Shaping a minibinder against an AP complex subunit

The surface this binder covers has a helical stretch rich in aromatic and aliphatic side chains, a neighboring strand whose backbone is open to hydrogen bonding, and loops around the rim. It belongs to an AP complex mu/sigma subunit domain-containing protein from Bilateria. All structures and binding effects described here are computational predictions, not experimental measurements.

Target sequence: MIHSLFLINSSGDIFLEKHWKSVVSRSVCDYFFEAQERATEAENVPPVIPTPHHYLLSVYRHKIFFVAVIQTEVPPLFVIEFLHRVVDTFQYYYSGISILMQHASPFAQ

Starting binder: NLDPDEQEALALLMGFKKDIEKLSAEYGMPESAGGSIRLLEAAMLSALGDSIEDPKKKERAERKLRRAIKKFNELN

Folding the sequences together gives this model.
């Protein structure tokens, strides 16, 4: 089972978080931030990062890291499939918000 | 009180939350375990605002989106 989902930009800001397990702390993300600093470029961030109690699996799309936190053994393809589905969902709503904001009215009601 | 553009942005954010929750249930995650989706205004504005080149449109869009995100976080 996937414990948590984080969306993290290239500057290391978490702009979305969802937890399915309450024991996962944000300090788990410190391991991801260390990997970002070490990699210098986003493409060099390892897609699998082991930590003392979790694994961090990520995909990088649209300048965003989609990071899954797992603790128990979960098939990697299951997690990667989930992350790609999250990417597609985000892109759908992001496109809608982007179009809306480009055409936003200057008048308030 | 949100204007119509802000209400539509909120509706899109709520739709994203709903679809992420539906997707997570398909992958065996519990519906209500331990937290909600949180959006951080500054990081979200940076991610979305880069697509708008006109400074006046960008400032207006960021203001409206900030209000929608604030309301989203209050509801969640």
């Amino acid at each position: 089972m996937i414990h948590s989902l984080f969306l993290i930009n290239s500057s290391g800001d978490i702009f979305l978080e969802k937890h399915w397990k309450s024991v996962v702390s944000r300090s788990v993300c410190d391991y991801f931030f260390e990997a970002q600093e070490r990699a210098t470029e986003a493409e060099n961030v390892p897609p699998v990062i082991p930590t003392p109690h979790h694994y961090l699996l990520s995909v990088y799309r649209h300048k965003i890291f989609f990071v899954a936190v797992i603790q128990t053994e979960v098939p990697p393809l299951f997690v990667i499939e989930f992350l790609h589905r999250v990417v597609d969902t985000f892109q759908y709503y992001y496109s809608g918000i982007s179009i809306l904001m480009q055409h936003a009215s200057p008048f308030a009601q | 009180n949100l204007d119509p553009d802000e209400q539509e942005a909120l509706a899109l954010l709520m739709g994203f939350k709903k679809d992420i929750e539906k997707l997570s249930a398909e992958y065996g995650m519990p519906e209500s375990a331990g937290g909600s989706i949180r959006l951080l205004e500054a990081a979200m504005l940076s991610a979305l605002g880069d697509s708008i080149e006109d400074p006046k449109k960008k400032e207006r869009a960021e203001r409206k989106l900030r209000r929608a995100i604030k309301k989203f976080n209050e509801l969640n």

The binder has 76 residues and three helices. Its first helix lies along the target's helical stretch, the following loop runs beside the strand around target F15 to K18, and the other helices reach target residues including F15, Y94 and M101. Each variant is compared with the current lead, the best design up to that point.

I37E changes a binder loop residue that rests against target L16 and K18. Built from the starting design, the variant is predicted to be neither stronger nor weaker, and it is set aside. The glutamate forms a salt bridge with K18. Nearby, a backbone hydrogen bond to target H19 appears while those to E17 and K18 disappear, so gains and losses may cancel.

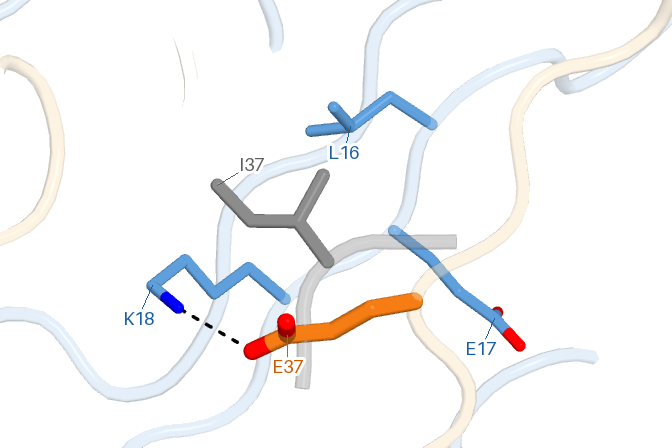
I37E beside target L16, E17 and K18, with the old side chain in gray, the new one in orange and target residues in blue. In every panel, a dashed line is a polar contact in that particular model; the text goes by what most predictions agree on, which may be fewer bonds.

A33L enlarges a loop alanine that only grazes target W20. If it is applied, binding is expected to go down, so alanine stays. The leucine finds no lasting contact, and although some contacts form elsewhere, binder F16, S24 and G35 lose their links to target L16, W20 and K18, respectively. The extra bulk may shift how the binder sits.

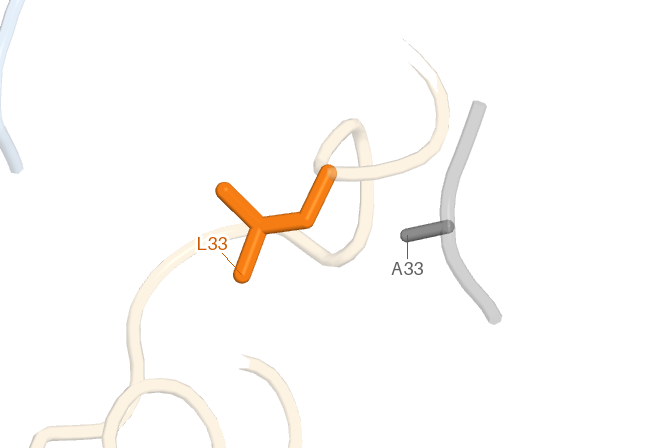
A33L, with the old binder laid onto the new pose and no target residue close enough to draw.

A43V alters a second-helix residue that touches target F15. Our model estimates that it leaves binding about the same, and it is not kept. Valine retains F15 and also reaches target N9 and D13, but these polar neighbors probably offer little reward for added hydrophobic surface.

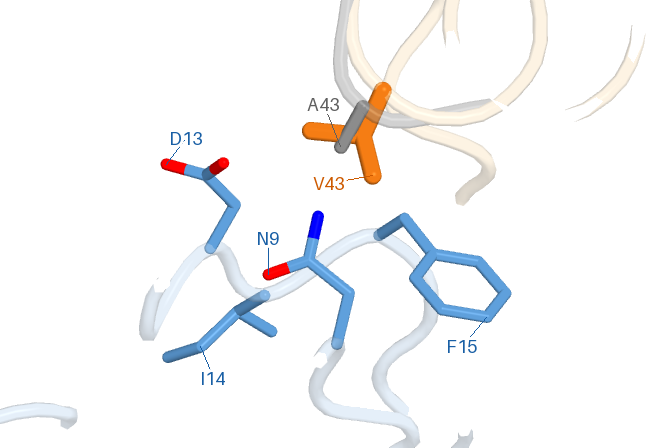
A43V with target N9, D13, I14 and F15.

L40D replaces a loop leucine that lies against target I14 and F15 and shares a backbone hydrogen bond with F15. All told, the variant is predicted to bind more strongly, and it becomes the current lead. Aspartate keeps both interactions with F15 and gives up I14. Binder A47 trades a hydrogen bond to target Y94 for contact with F15, and binder L65 meets target I97. A small polar residue may suit this position, letting the adjoining helix settle differently.

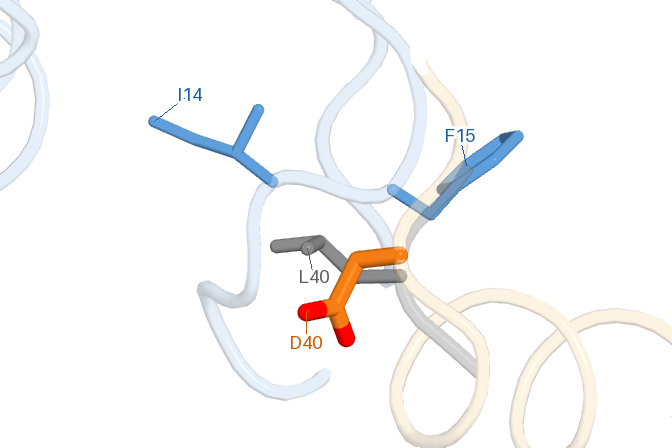
L40D with target I14 and F15.

Y27F removes the hydroxyl from a first-helix tyrosine that nestles among target F78, E81, F82 and R85 and hydrogen bonds to E81. Predicted affinity afterward is essentially unchanged, and tyrosine stays. Phenylalanine loses the hydrogen bond but keeps the same neighbors, which suggests that the ring matters more than its hydroxyl.

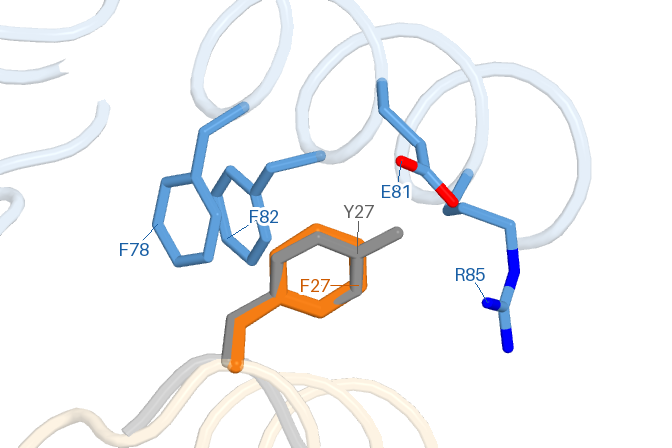
Y27F with target F78, E81, F82 and R85.

E26D shortens the first-helix glutamate that forms a salt bridge with target R85. Built from the current lead, this variant is neither stronger nor weaker in the model and is not carried forward. Aspartate makes no stable contact with the target, so the bridge seems to be worth little, as is common for ion pairs exposed to water.

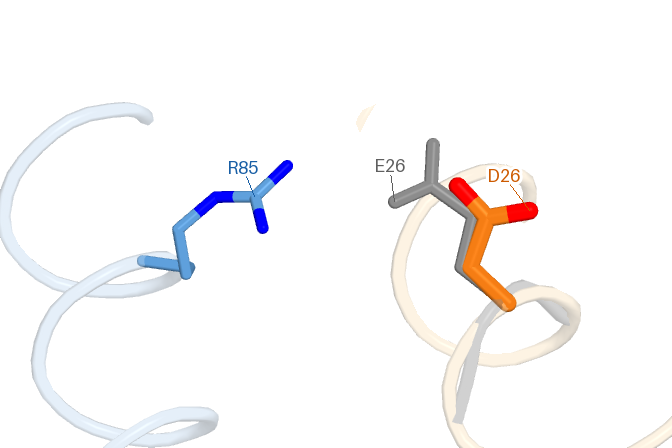
E26D with target R85.

E8M swaps out a first-helix glutamate that leans on target L100. With this substitution, binding is expected to stay flat, so the lead stands. Methionine touches the same leucine, while binder P30 loses contact with target M1 and binder K64 loses a hydrogen bond to target S105. A greasier side chain apparently brings no net benefit here.

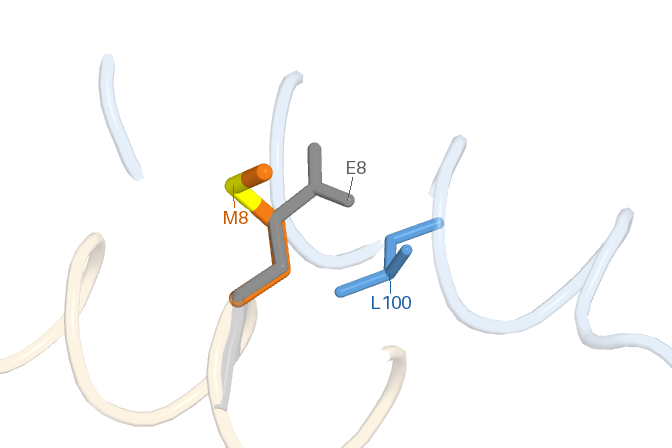
E8M with target L100.

I20V trims a first-helix isoleucine that contacts target V86 and T89. The model estimates no real change in binding, and isoleucine is retained. Valine only brushes T89, so close packing at this spot appears dispensable when the surrounding interface is intact.

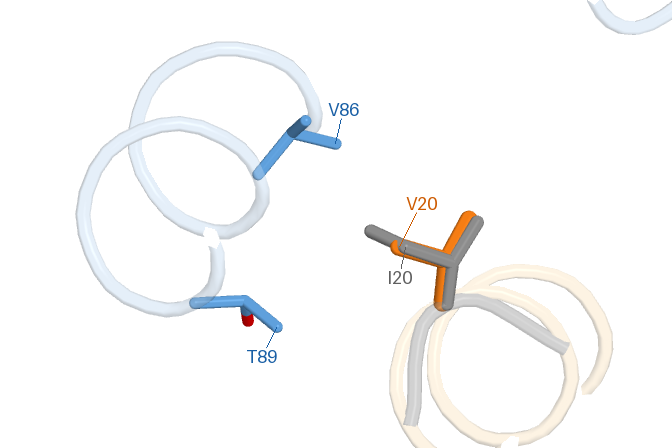
I20V with target V86 and T89.

F16L changes the first-helix phenylalanine seated among target L16, T89, F90 and Y93. Overall, the variant is predicted to bind no differently, and it is set aside. The leucine holds on to T89, F90 and Y93 but misses target L16, and binder I20 draws away from target V86 and T89. A smaller hydrophobic side chain seems sufficient for this site.

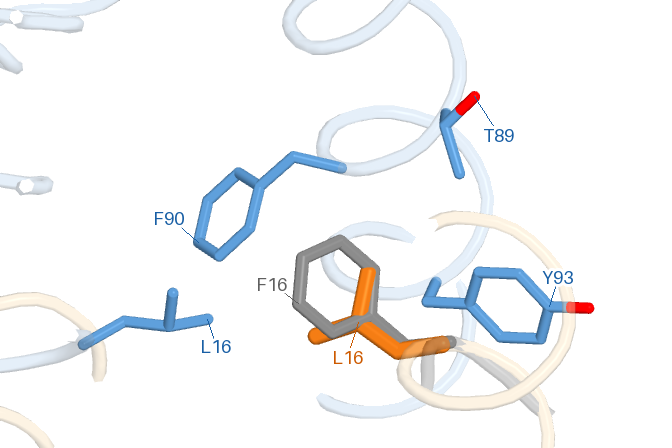
F16L with target L16, T89, F90 and Y93.

F16P replaces that same phenylalanine, with its contacts to target L16, T89, F90 and Y93. Computed affinity is sharply reduced, and phenylalanine stays. Proline touches only F90 and Y93, and the backbone of neighboring binder G15 loses its hydrogen bond to Y93. Since leucine is tolerated, losing the aromatic ring is an unlikely cause. Proline fills less space and lacks the amide hydrogen a helix relies on, so it probably distorts this stretch.

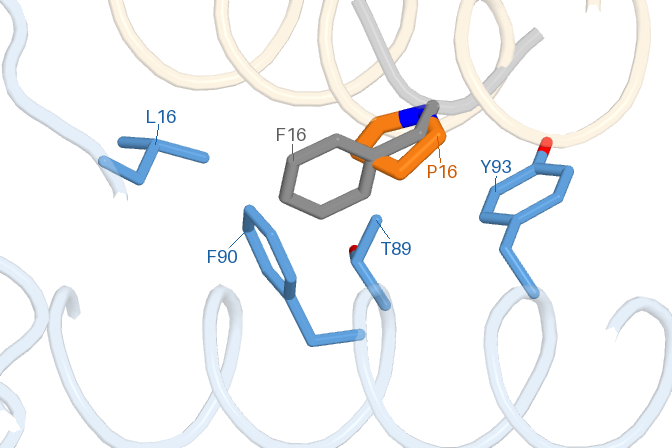
F16P with target L16, T89, F90 and Y93.

A47V enlarges a second-helix alanine that touches target F15. Set against the current lead, the variant is the stronger binder in the model, and it takes over, carrying L40D+A47V. Valine reaches both F15 and target Y94, and binder L48 replaces binder L65 against target I97. The branched side chain plausibly fills spare room between the aromatic rings.

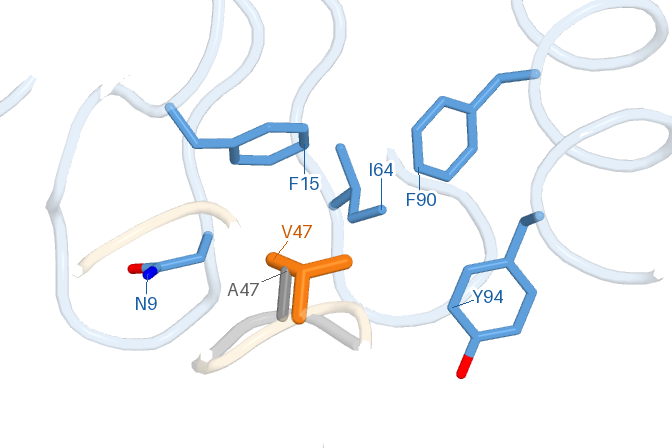
A47V with target N9, F15, I64, F90 and Y94.

Y27F returns on this new background, where the tyrosine sits among target F78, E81, F82 and R85 and hydrogen bonds to both E81 and R85. If it is applied, binding is again expected to hold level, so it is not kept. The ring preserves its contacts without either hydrogen bond, further evidence that the hydroxyl is optional.

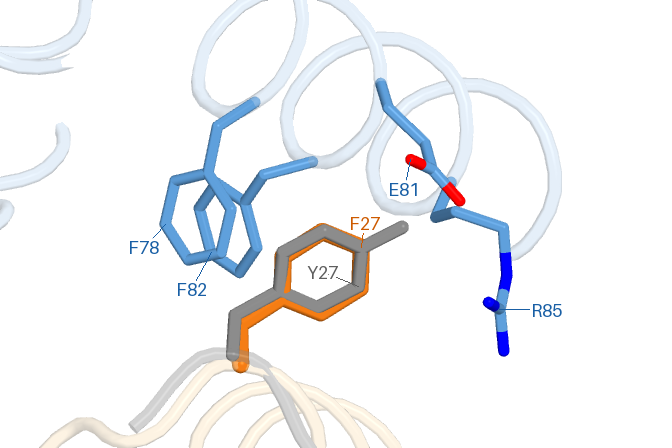
Y27F with target F78, E81, F82 and R85 drawn nearby.

D40N neutralizes the loop aspartate, which touches target F15 and pairs with its backbone. Our model estimates that binding hardly moves, and aspartate remains. Asparagine makes the same contacts, so the earlier gain at this position probably does not depend on negative charge.

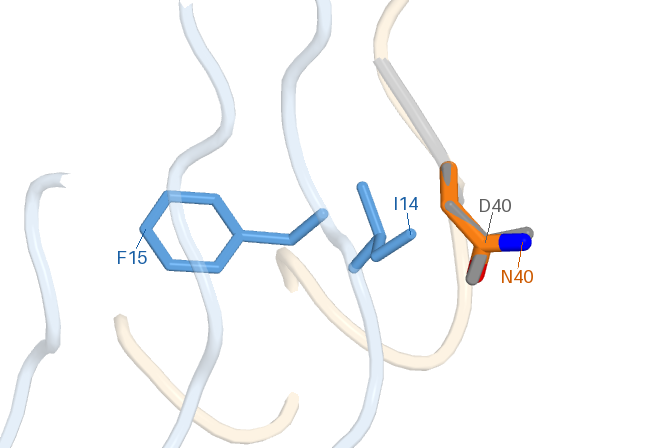
D40N with target I14 and F15.

D40L puts leucine back in place of that aspartate beside target F15. All told, this variant is predicted to bind more weakly, and it is dropped. Leucine keeps the F15 interactions and regains target I14, so the contacts alone do not explain the decline. Taken together, the substitutions here suggest a preference for a small polar side chain, charged or not.

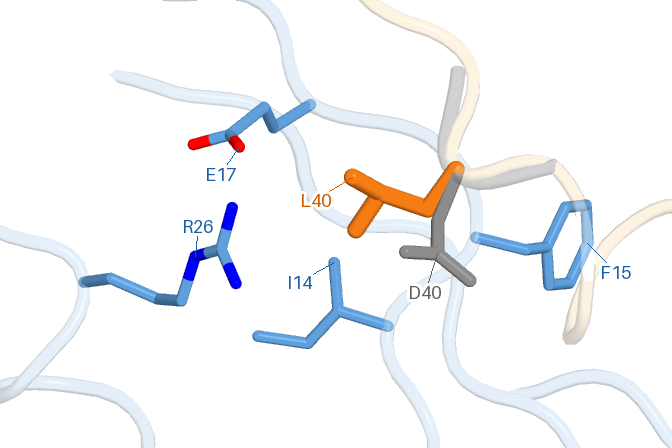
D40L with target I14, F15, E17 and R26.

L45A shrinks a second-helix leucine that has no persistent contact with the target. Predicted affinity improves, and the current lead becomes L40D+L45A+A47V. Alanine does not engage the target either, but binder M44 now reaches target F90, while binder V47 loses target Y94. The effect looks indirect, perhaps a small shift of the helix, and the contacts do not settle its cause.

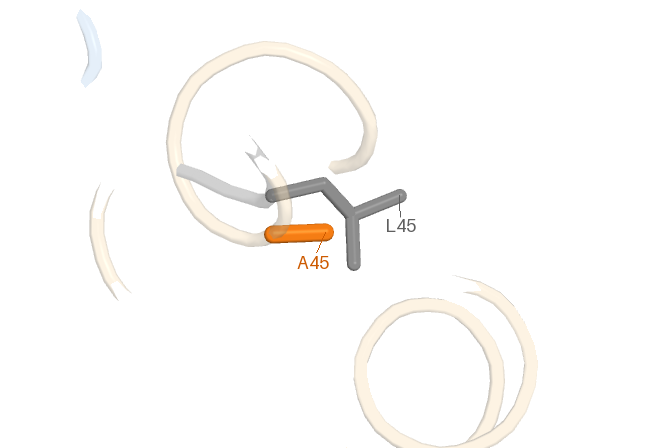
L45A, with no target residue close enough to draw.

G35Q adds a side chain to a loop glycine whose backbone hydrogen bonds to target K18. Made from the current lead, the variant is modelled as neither stronger nor weaker, and glycine stays. Glutamine keeps that bond and adds a backbone pairing with target H19, but binder M44 slips off target F90, possibly offsetting the gain.

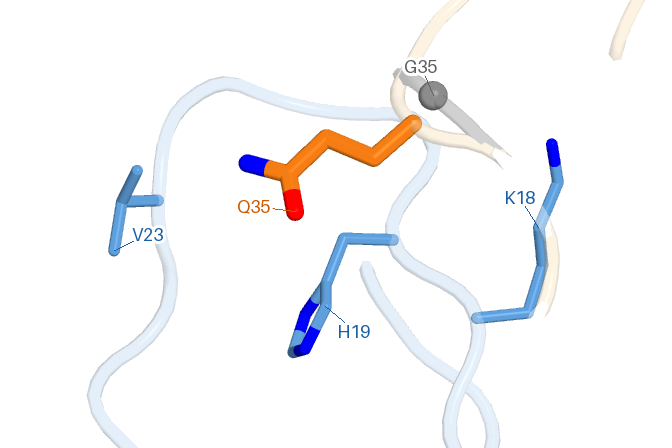
G35Q with target K18, H19 and V23.

D5N changes an aspartate early in the first helix that touches target A104 and hydrogen bonds to the backbone of S105. With asparagine in place, binding is expected to stay flat, and the lead is unchanged. The A104 contact survives and the S105 bond goes, while binder S51 and K57 make new contacts with target Q102. These exchanges may simply balance.

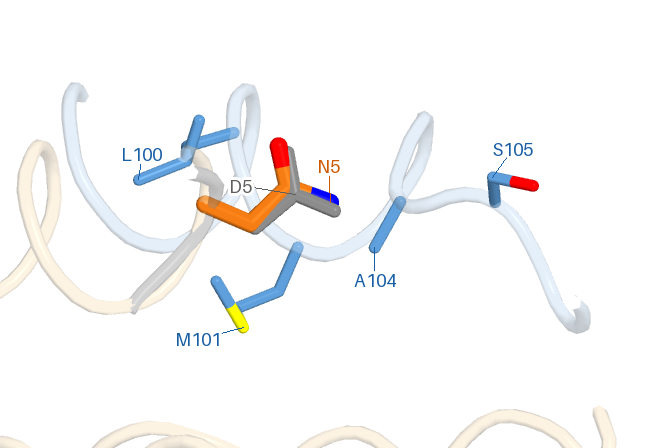
D5N with target L100, M101, A104 and S105.

M44W replaces the second-helix methionine lying against target F15 and F90. The model estimates that it diminishes binding, so methionine stays. Tryptophan keeps both neighbors and adds a hydrogen bond to the F15 backbone. Despite some gains elsewhere, binder S24 and K57 lose their hydrogen bonds to target W20 and Q102. The large, rigid ring may fit locally at the expense of the wider interface.

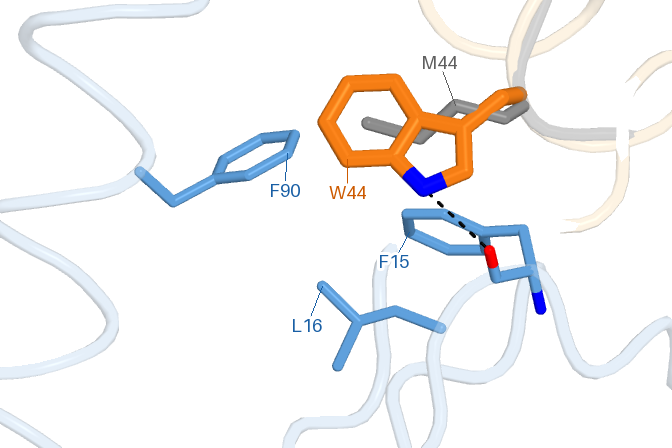
M44W with target F15, L16 and F90.

The best design overall is L40D+L45A+A47V. It is predicted to bind far better than the start, and its interface is modelled with confidence.

Final binder: NLDPDEQEALALLMGFKKDIEKLSAEYGMPESAGGSIRLDEAAMASVLGDSIEDPKKKERAERKLRRAIKKFNELN

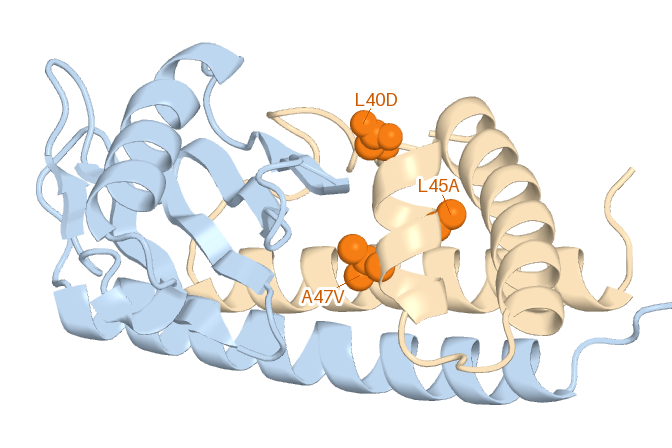
The whole final complex, with the target in pale blue, the binder in pale orange and the side chains of L40D+L45A+A47V as orange spheres.

The predictions favor a binder that lays an unbroken, largely hydrophobic helix face along the target's helical stretch. Binder position 16 wants a sizable nonpolar side chain against target F90 and Y93, with phenylalanine or leucine both serving. At binder position 27, either tyrosine or phenylalanine suits the patch around target F78 and F82. Individual polar contacts from binder positions 5, 26 and 27 appear to matter little.

Along the target's strand, the favored design pairs backbone to backbone through binder positions 38 and 40, with a small polar residue, aspartate or asparagine, at 40. In the binder's second helix, the predictions prefer valine to alanine at 47 beside target F15, methionine to tryptophan at 44, and alanine to leucine at 45, even though that residue makes no steady contact. They argue most strongly against proline at binder position 16, and also against leucine at 33 or 40. Extra contacts alone do not ensure better predicted binding, so each side chain is best judged by how the whole interface responds.